# Mutations in a minibinder against a Macrostomum lignano CHAD domain-containing protein

Target sequence: MDAGLADSLHRLAADCSAVVALLDRRRRLAASLEAASARLRRARQPSEEADAAKARLAAFHRLNEVTDVARLELLGFRKRWLLALCGRLVDTGEMRIRHARSQVQLLEETIDKLRND

Starting binder, 82 residues: LEEEFNDIFIEAIEILSSAVEKLAKIKKDNGDNKDVVKLAKKMLELLEADAKDLTKSFKDYLNDDAKKAVKSFEKIYKKAMG

Computed backbone of the complex, before any changes:
Amino acid sequence: MDAGLADSLHRLAADCSAVVALLDRRRRLAASLEAASARLRRARQPSEEADAAKARLAAFHRLNEVTDVARLELLGFRKRWLLALCGRLVDTGEMRIRHARSQVQLLEETIDKLRND
Amino acid sequence: LEEEFNDIFIEAIEILSSAVEKLAKIKKDNGDNKDVVKLAKKMLELLEADAKDLTKSFKDYLNDDAKKAVKSFEKIYKKAMG
């Protein structure tokens, strides 16, 4: 029970790092797309325009691919985070309930012994 | 995408805030039971640690609405701890 909770918290920290890495990558790809767009706007020769348009299309495609992956990872992260939180709260509550039940059972056994003495 | 991320982050913080409010009510309603108060305080501390960890992990990606949600959580948490 406690070992499973500790493992869940360790995995959640790693999940946060993975989400941050995807968001960082997407920001870099968005910057690359903007740079490619600016290059296209400044092109003066047909060959420069064709090269810039090709680079912009590639940057746009890469950005969309990472964005799709990041959305799926965010949804998975949301689900895993909620499950981990609920599990932590349930485990904490169950441990206190079991302790209180054991104390009551011990008192009941003690009372029974005194009555039979 | 960052707006979608911030919506998810705000949702997470609001769920934590709601849990804090419910635990505060349990703590207040059972103030004469030391075991219930201790359990409620431990769970409140766990929720505050979760909120801090999320905020730290995503610090560079939080918009103004997300920061407002964190500040609201902190006020709710402080009220719950007394």

The site is a helical surface whose nonpolar residues, including V20, L23, L74, W81 and L89, are bordered by arginines such as R27, R71, R78 and R88. The binder meets it with its N-terminus and first two helices. All structures and binding effects here are predicted by computation, not measured in the laboratory.

Each candidate is built on and compared with the incumbent, the best design so far. Mutations always refer to the binder.

## F58Y

F58Y is predicted to weaken binding. In the incumbent, F58 of helix 2 rests against target C16, V19 and V20. The candidate has no reliable pose, but this largely nonpolar patch plausibly offers the added hydroxyl no partner.

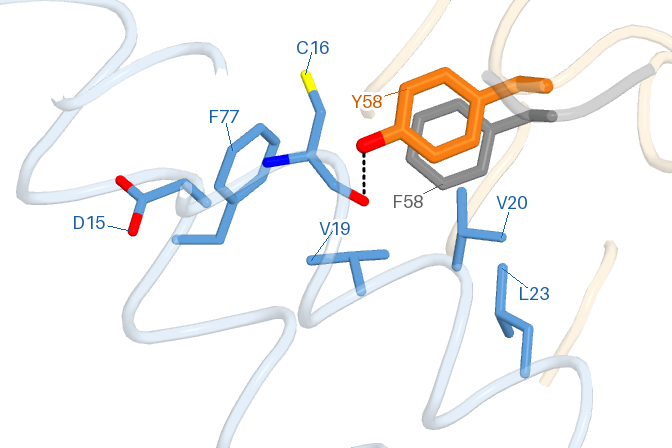
F58Y beside target C16, V19 and V20, with the old side chain gray, the new one orange and target residues blue. Throughout, dashed lines are the polar contacts of just the one model drawn; a bond that most other predictions lack is treated as absent in the text.

## L54V

L54V leaves predicted binding essentially unchanged. The smaller helix 2 side chain keeps its contact with target W81 and adds target L12, while binder L1 loses target L23. Either aliphatic residue seems adequate here.

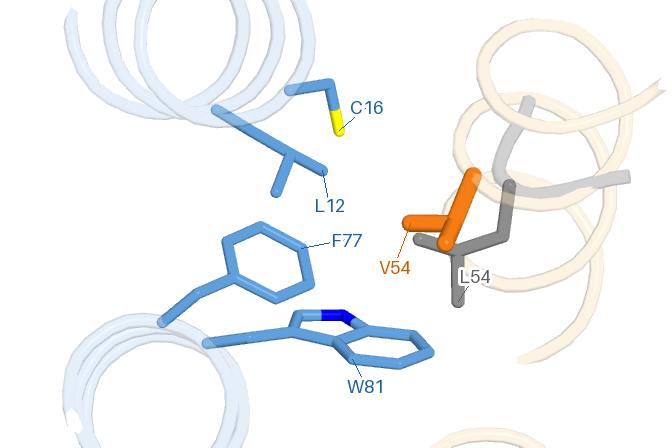
L54V near target L12 and W81.

## E4D/I8L

E4D/I8L makes no appreciable difference to predicted binding. In helix 1, the shorter D4 gives up the salt bridge to target R71, and L8 retains target L74 but not R78. Binder K42 gains target T92, while binder L1 loses L23. The R71 bridge appears dispensable in this combination.

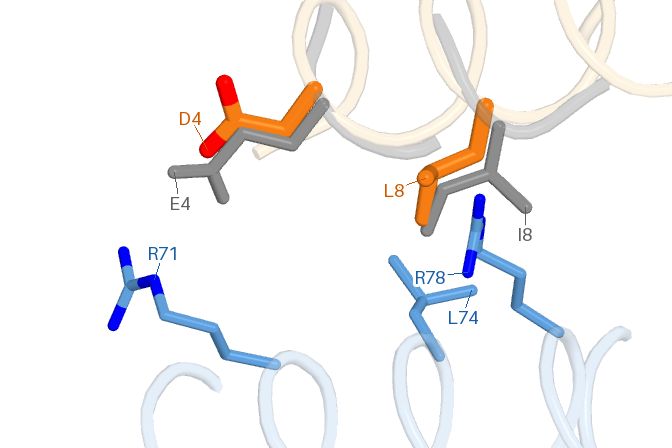
E4D/I8L with target R71, L74 and R78.

## E4V/F58V

E4V/F58V is predicted to weaken binding. V4 trades the salt bridge with target R71 for packing on L74, and V58 keeps only V20 of the target patch its ring covered. Other contacts rearrange. Losing the ring is a plausible cause, though neither mutation is tested alone.

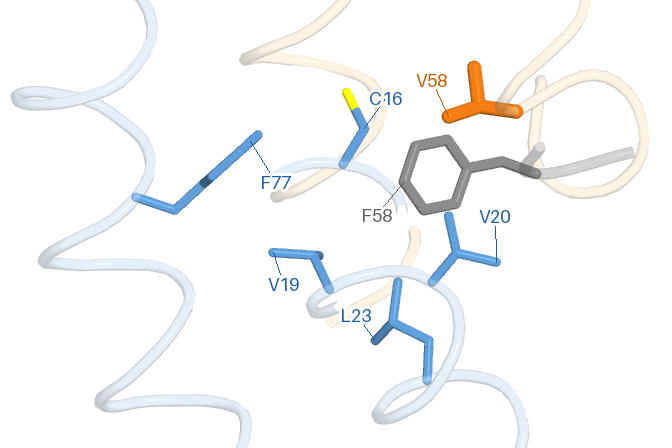
F58V facing target C16, V19 and V20.

## L1A/F5R

With L1A/F5R, predicted binding weakens sharply. The incumbent's L1 lies against target L23, R26, A70, R71 and L74, and its F5 shares L23 and L74. No dependable pose emerges. Shrinking one hydrophobic residue and charging the other probably disrupts this cluster.

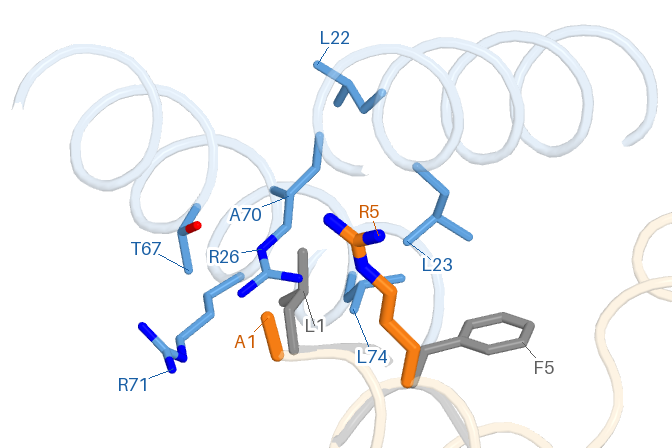
L1A/F5R laid onto the earlier design's pose, near target L23, A70 and L74.

## F5Y/D35E

Binding is predicted to weaken with F5Y/D35E. Binder F5 sits on target L23 and L74, whereas D35 in helix 2 only grazes target R96 and Q103. A hydroxyl among leucines is the likelier problem, but the pose is uncertain and the effects cannot be separated.

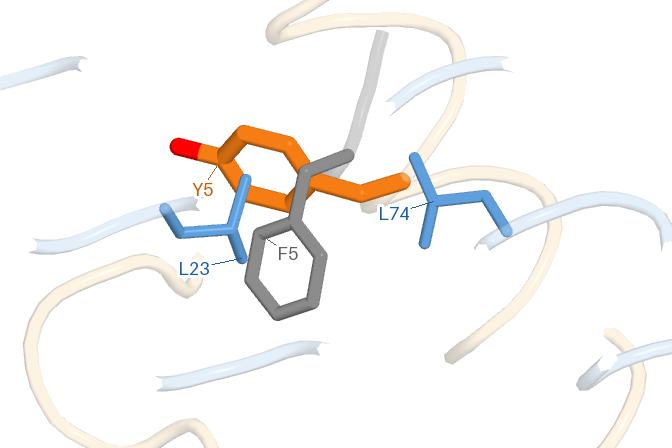
F5Y beside target L23 and L74.

## L1N/D35K

L1N/D35K is predicted to weaken binding greatly, and its pose is unresolved. N1 puts a polar amide where leucine covered target L23, A70 and L74, while K35 could bring positive charge near target R96. Either might contribute.

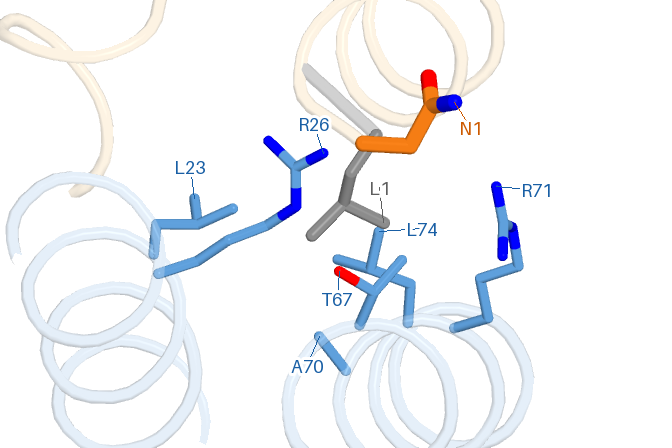
L1N laid onto the earlier design's pose, near target L23, A70 and L74.

## E11D/M43L

Predicted binding holds steady with E11D/M43L, although the pose shifts. D11 in helix 1 loses the salt bridge to target R78. In helix 2, L43 settles against target L89 and T92, which methionine only brushed. The changes may offset each other, or both may matter little.

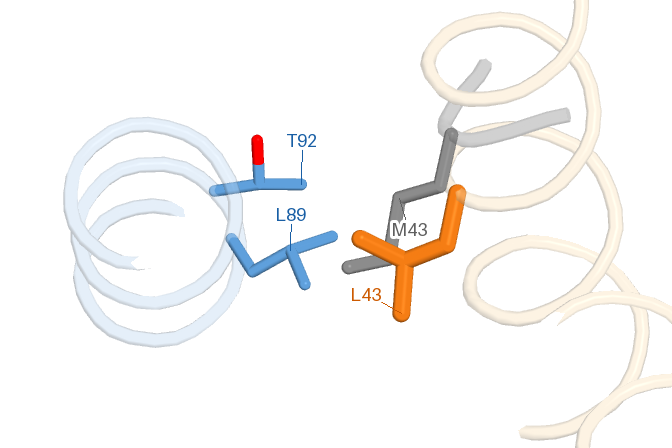
M43L with target L89 and T92.

## L39V

L39V has little predicted effect on binding. Valine, like leucine, contacts target R96 from helix 2. The pose moves, bringing binder K38 near that arginine, but the like charges carry no evident net cost.

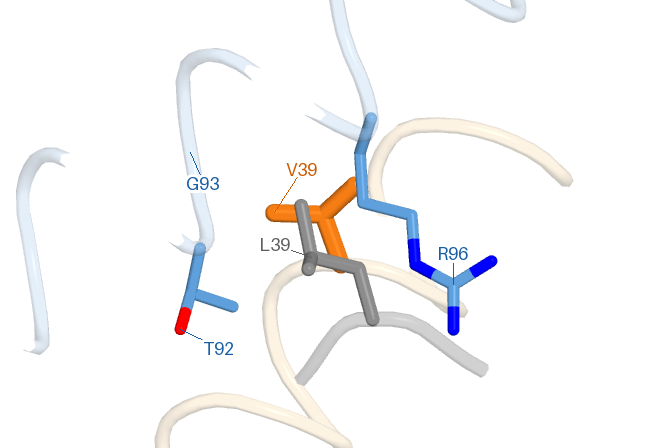
L39V near target T92, G93 and R96.

## L1Y/E4D

L1Y/E4D is predicted to weaken binding, and no convincing pose is found. E4D, which shortens the partner of target R71, was tolerated alongside I8L. Suspicion therefore falls on Y1, whose hydroxyl may suit the surface around target A70 and L74 poorly.

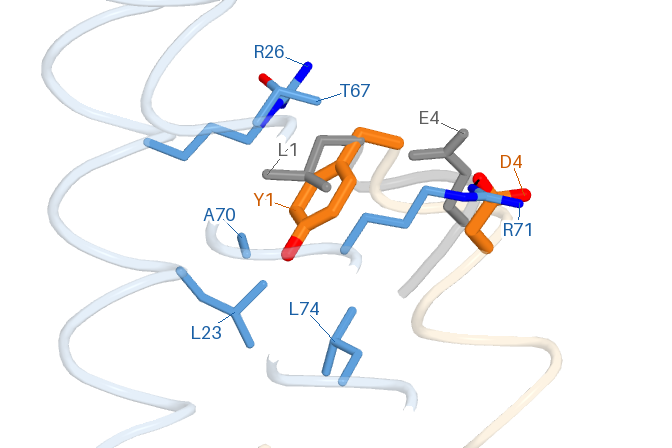
L1Y/E4D with target A70, R71 and L74.

## L1D

L1D alone is predicted to weaken binding severely. The pose is indeterminate, but the nearby target R26 and R71 evidently do not make an acid welcome. Leucine's packing on their aliphatic stems, and on target L23, A70 and L74, is probably what the site needs.

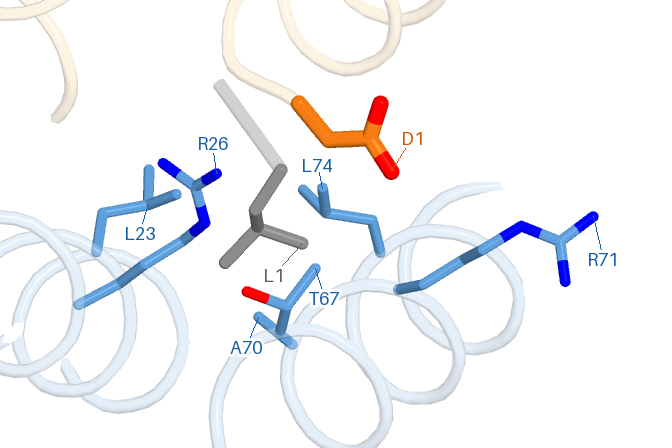
L1D among target L23, R26, R71 and L74.

## M43A

M43A leaves predicted binding about where it was. Methionine makes only glancing contact with target L89 and T92, and alanine still skims T92, so little packing is sacrificed.

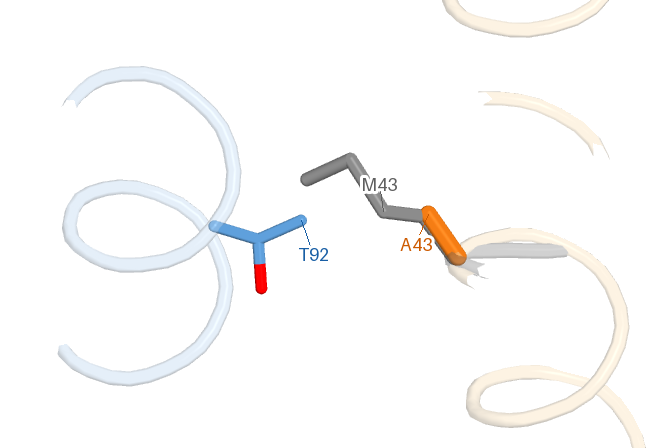
M43A near target T92, with the old binder laid onto the new pose.

## A12M

A12M is predicted to strengthen binding. In helix 1, alanine touches only target W81, whereas methionine also reaches F77. Binder I15 gains W81 too, although binder L1 loses target L23. The long, flexible side chain probably fills space beside the aromatic rings. This candidate becomes the incumbent.

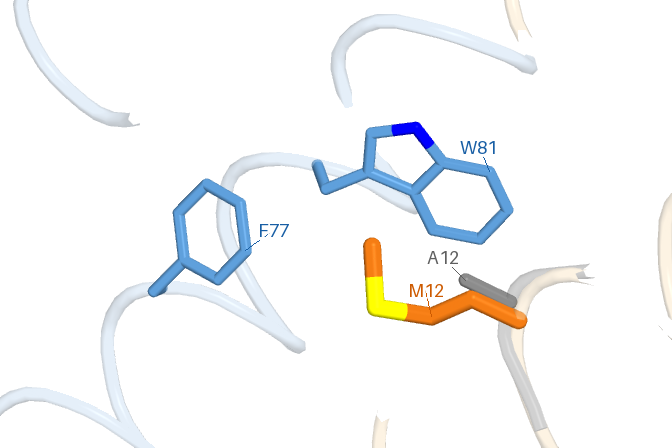
A12M beside target F77 and W81.

## L1F/E11D

Against the new incumbent, L1F/E11D shows no clear change in predicted binding. F1 keeps leucine's contacts and adds target T67, and this time D11 preserves the salt bridge to target R78. Binder M12 gains target R78 and binder F58 gains L23, while binder L47 loses L89. Neither mutation is retained.

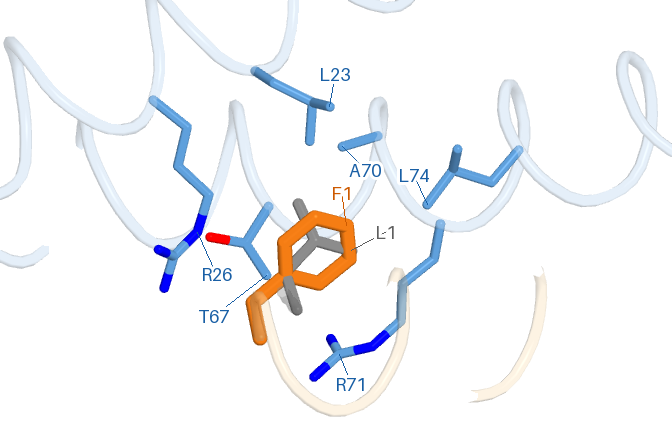
L1F with target R26, T67, A70, R71 and L74.

## L46I

Binding is predicted to strengthen with L46I. Leucine in helix 2 contacts target T92, and isoleucine adds L89. Binder L39 also reaches target G93, and binder D50 gains a hydrogen bond to target W81. Branching nearer the backbone may seat the helix better. L46I joins A12M in the incumbent.

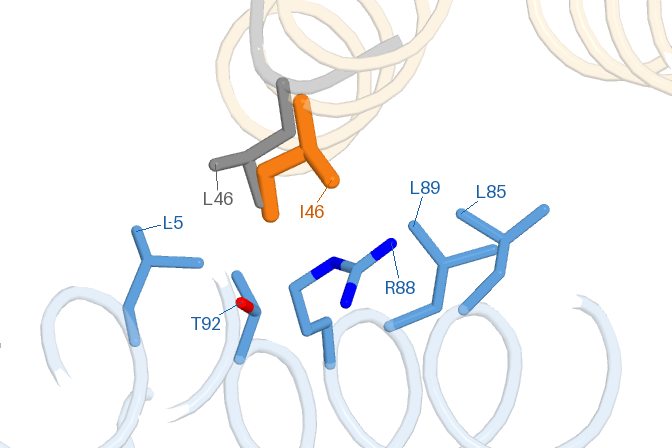
L46I near target L89 and T92.

## M12A/M43L

M12A/M43L is predicted to weaken binding. Restoring alanine forfeits target F77, while L43 adds target T92 to methionine's contact with L89. Binder L39 loses target G93, binder L47 loses L85, and binder D50 loses its hydrogen bond to W81. The earlier benefit of A12M makes the reversion the likelier cause.

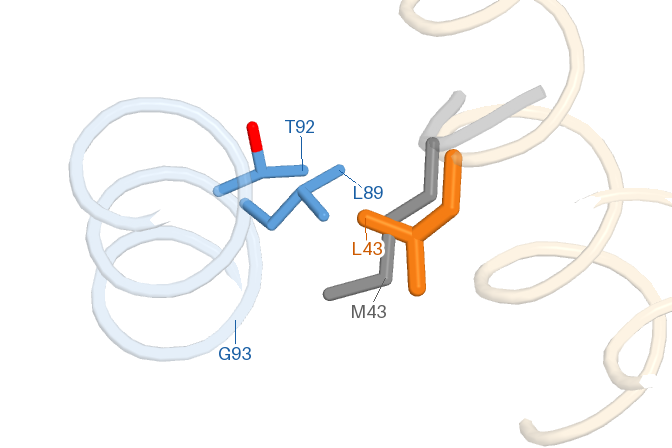
M43L with target L89, T92 and G93.

## S72K

S72K is effectively neutral for predicted binding. Neither serine nor lysine at this helix 3 position makes lasting contact with the target.

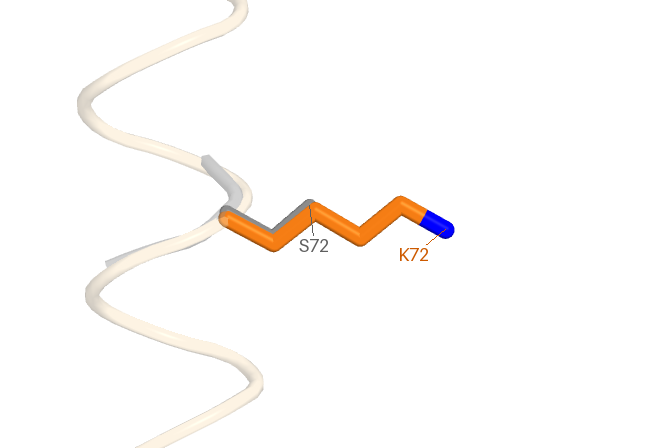
S72K, with no target residue close enough to be drawn.

## L1F/D53I

L1F/D53I is predicted to strengthen binding. F1 adds target L23 and T67 to leucine's contacts. In helix 2, D53 scarcely meets target L9 and L12, whereas I53 packs against both and A13. Binder A49, D50 and L54 gain target L9, L12 and F77, respectively. Replacing a charge beside leucines is an attractive explanation, particularly as L1F/E11D was neutral, but D53I is never tested alone. Both mutations are kept.

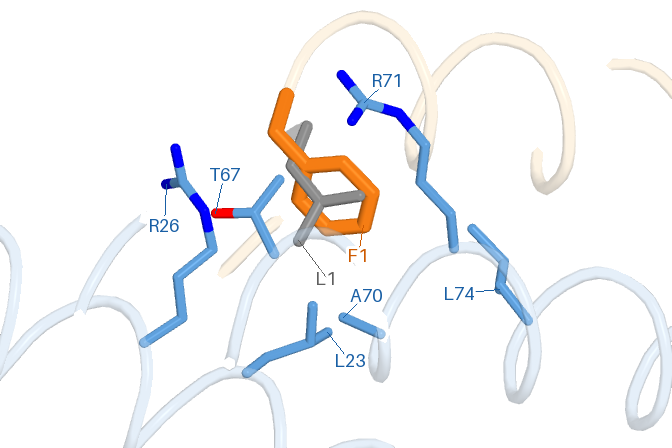
L1F among target L23, T67, A70 and L74.

## Final design

The best design carries L1F/A12M/L46I/D53I. It has a confidently modelled interface and is predicted to bind far more strongly than the starting design.

Final sequence: FEEEFNDIFIEMIEILSSAVEKLAKIKKDNGDNKDVVKLAKKMLEILEADAKILTKSFKDYLNDDAKKAVKSFEKIYKKAMG

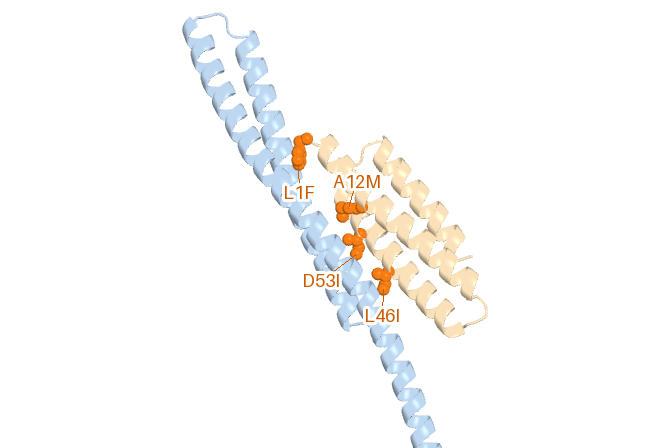
The final complex, with the target pale blue, the binder pale orange and side chains that differ from the start as orange spheres.

## What the target wants

The predictions favor hydrophobic coverage along both contacting helices. Binder position 1 suits leucine or phenylalanine against target L23, A70 and L74, with F5 alongside and F58 over target C16, V19 and V20. Methionine at 12 reaches target F77 and W81, and isoleucine at 46 fits against target L89 and T92. Isoleucine at 53 covers target L9, L12 and A13, although its support comes from a paired mutation.

In the final model, binder E2, E4, E11, D35 and D50 form salt bridges with target R27, R71, R78, R96 and R88, respectively. Those at 4 and 11 appear negotiable. Positions 39 and 54 accept valine, 43 accepts alanine, and 72 accepts lysine.

The predictions most clearly disfavor aspartate at 1 and tyrosine at 58. Paired mutations also caution against alanine, asparagine or tyrosine at 1, arginine or tyrosine at 5, valine at 58 and a return to alanine at 12. Despite the surrounding arginines, these positions are best served by sizeable nonpolar side chains.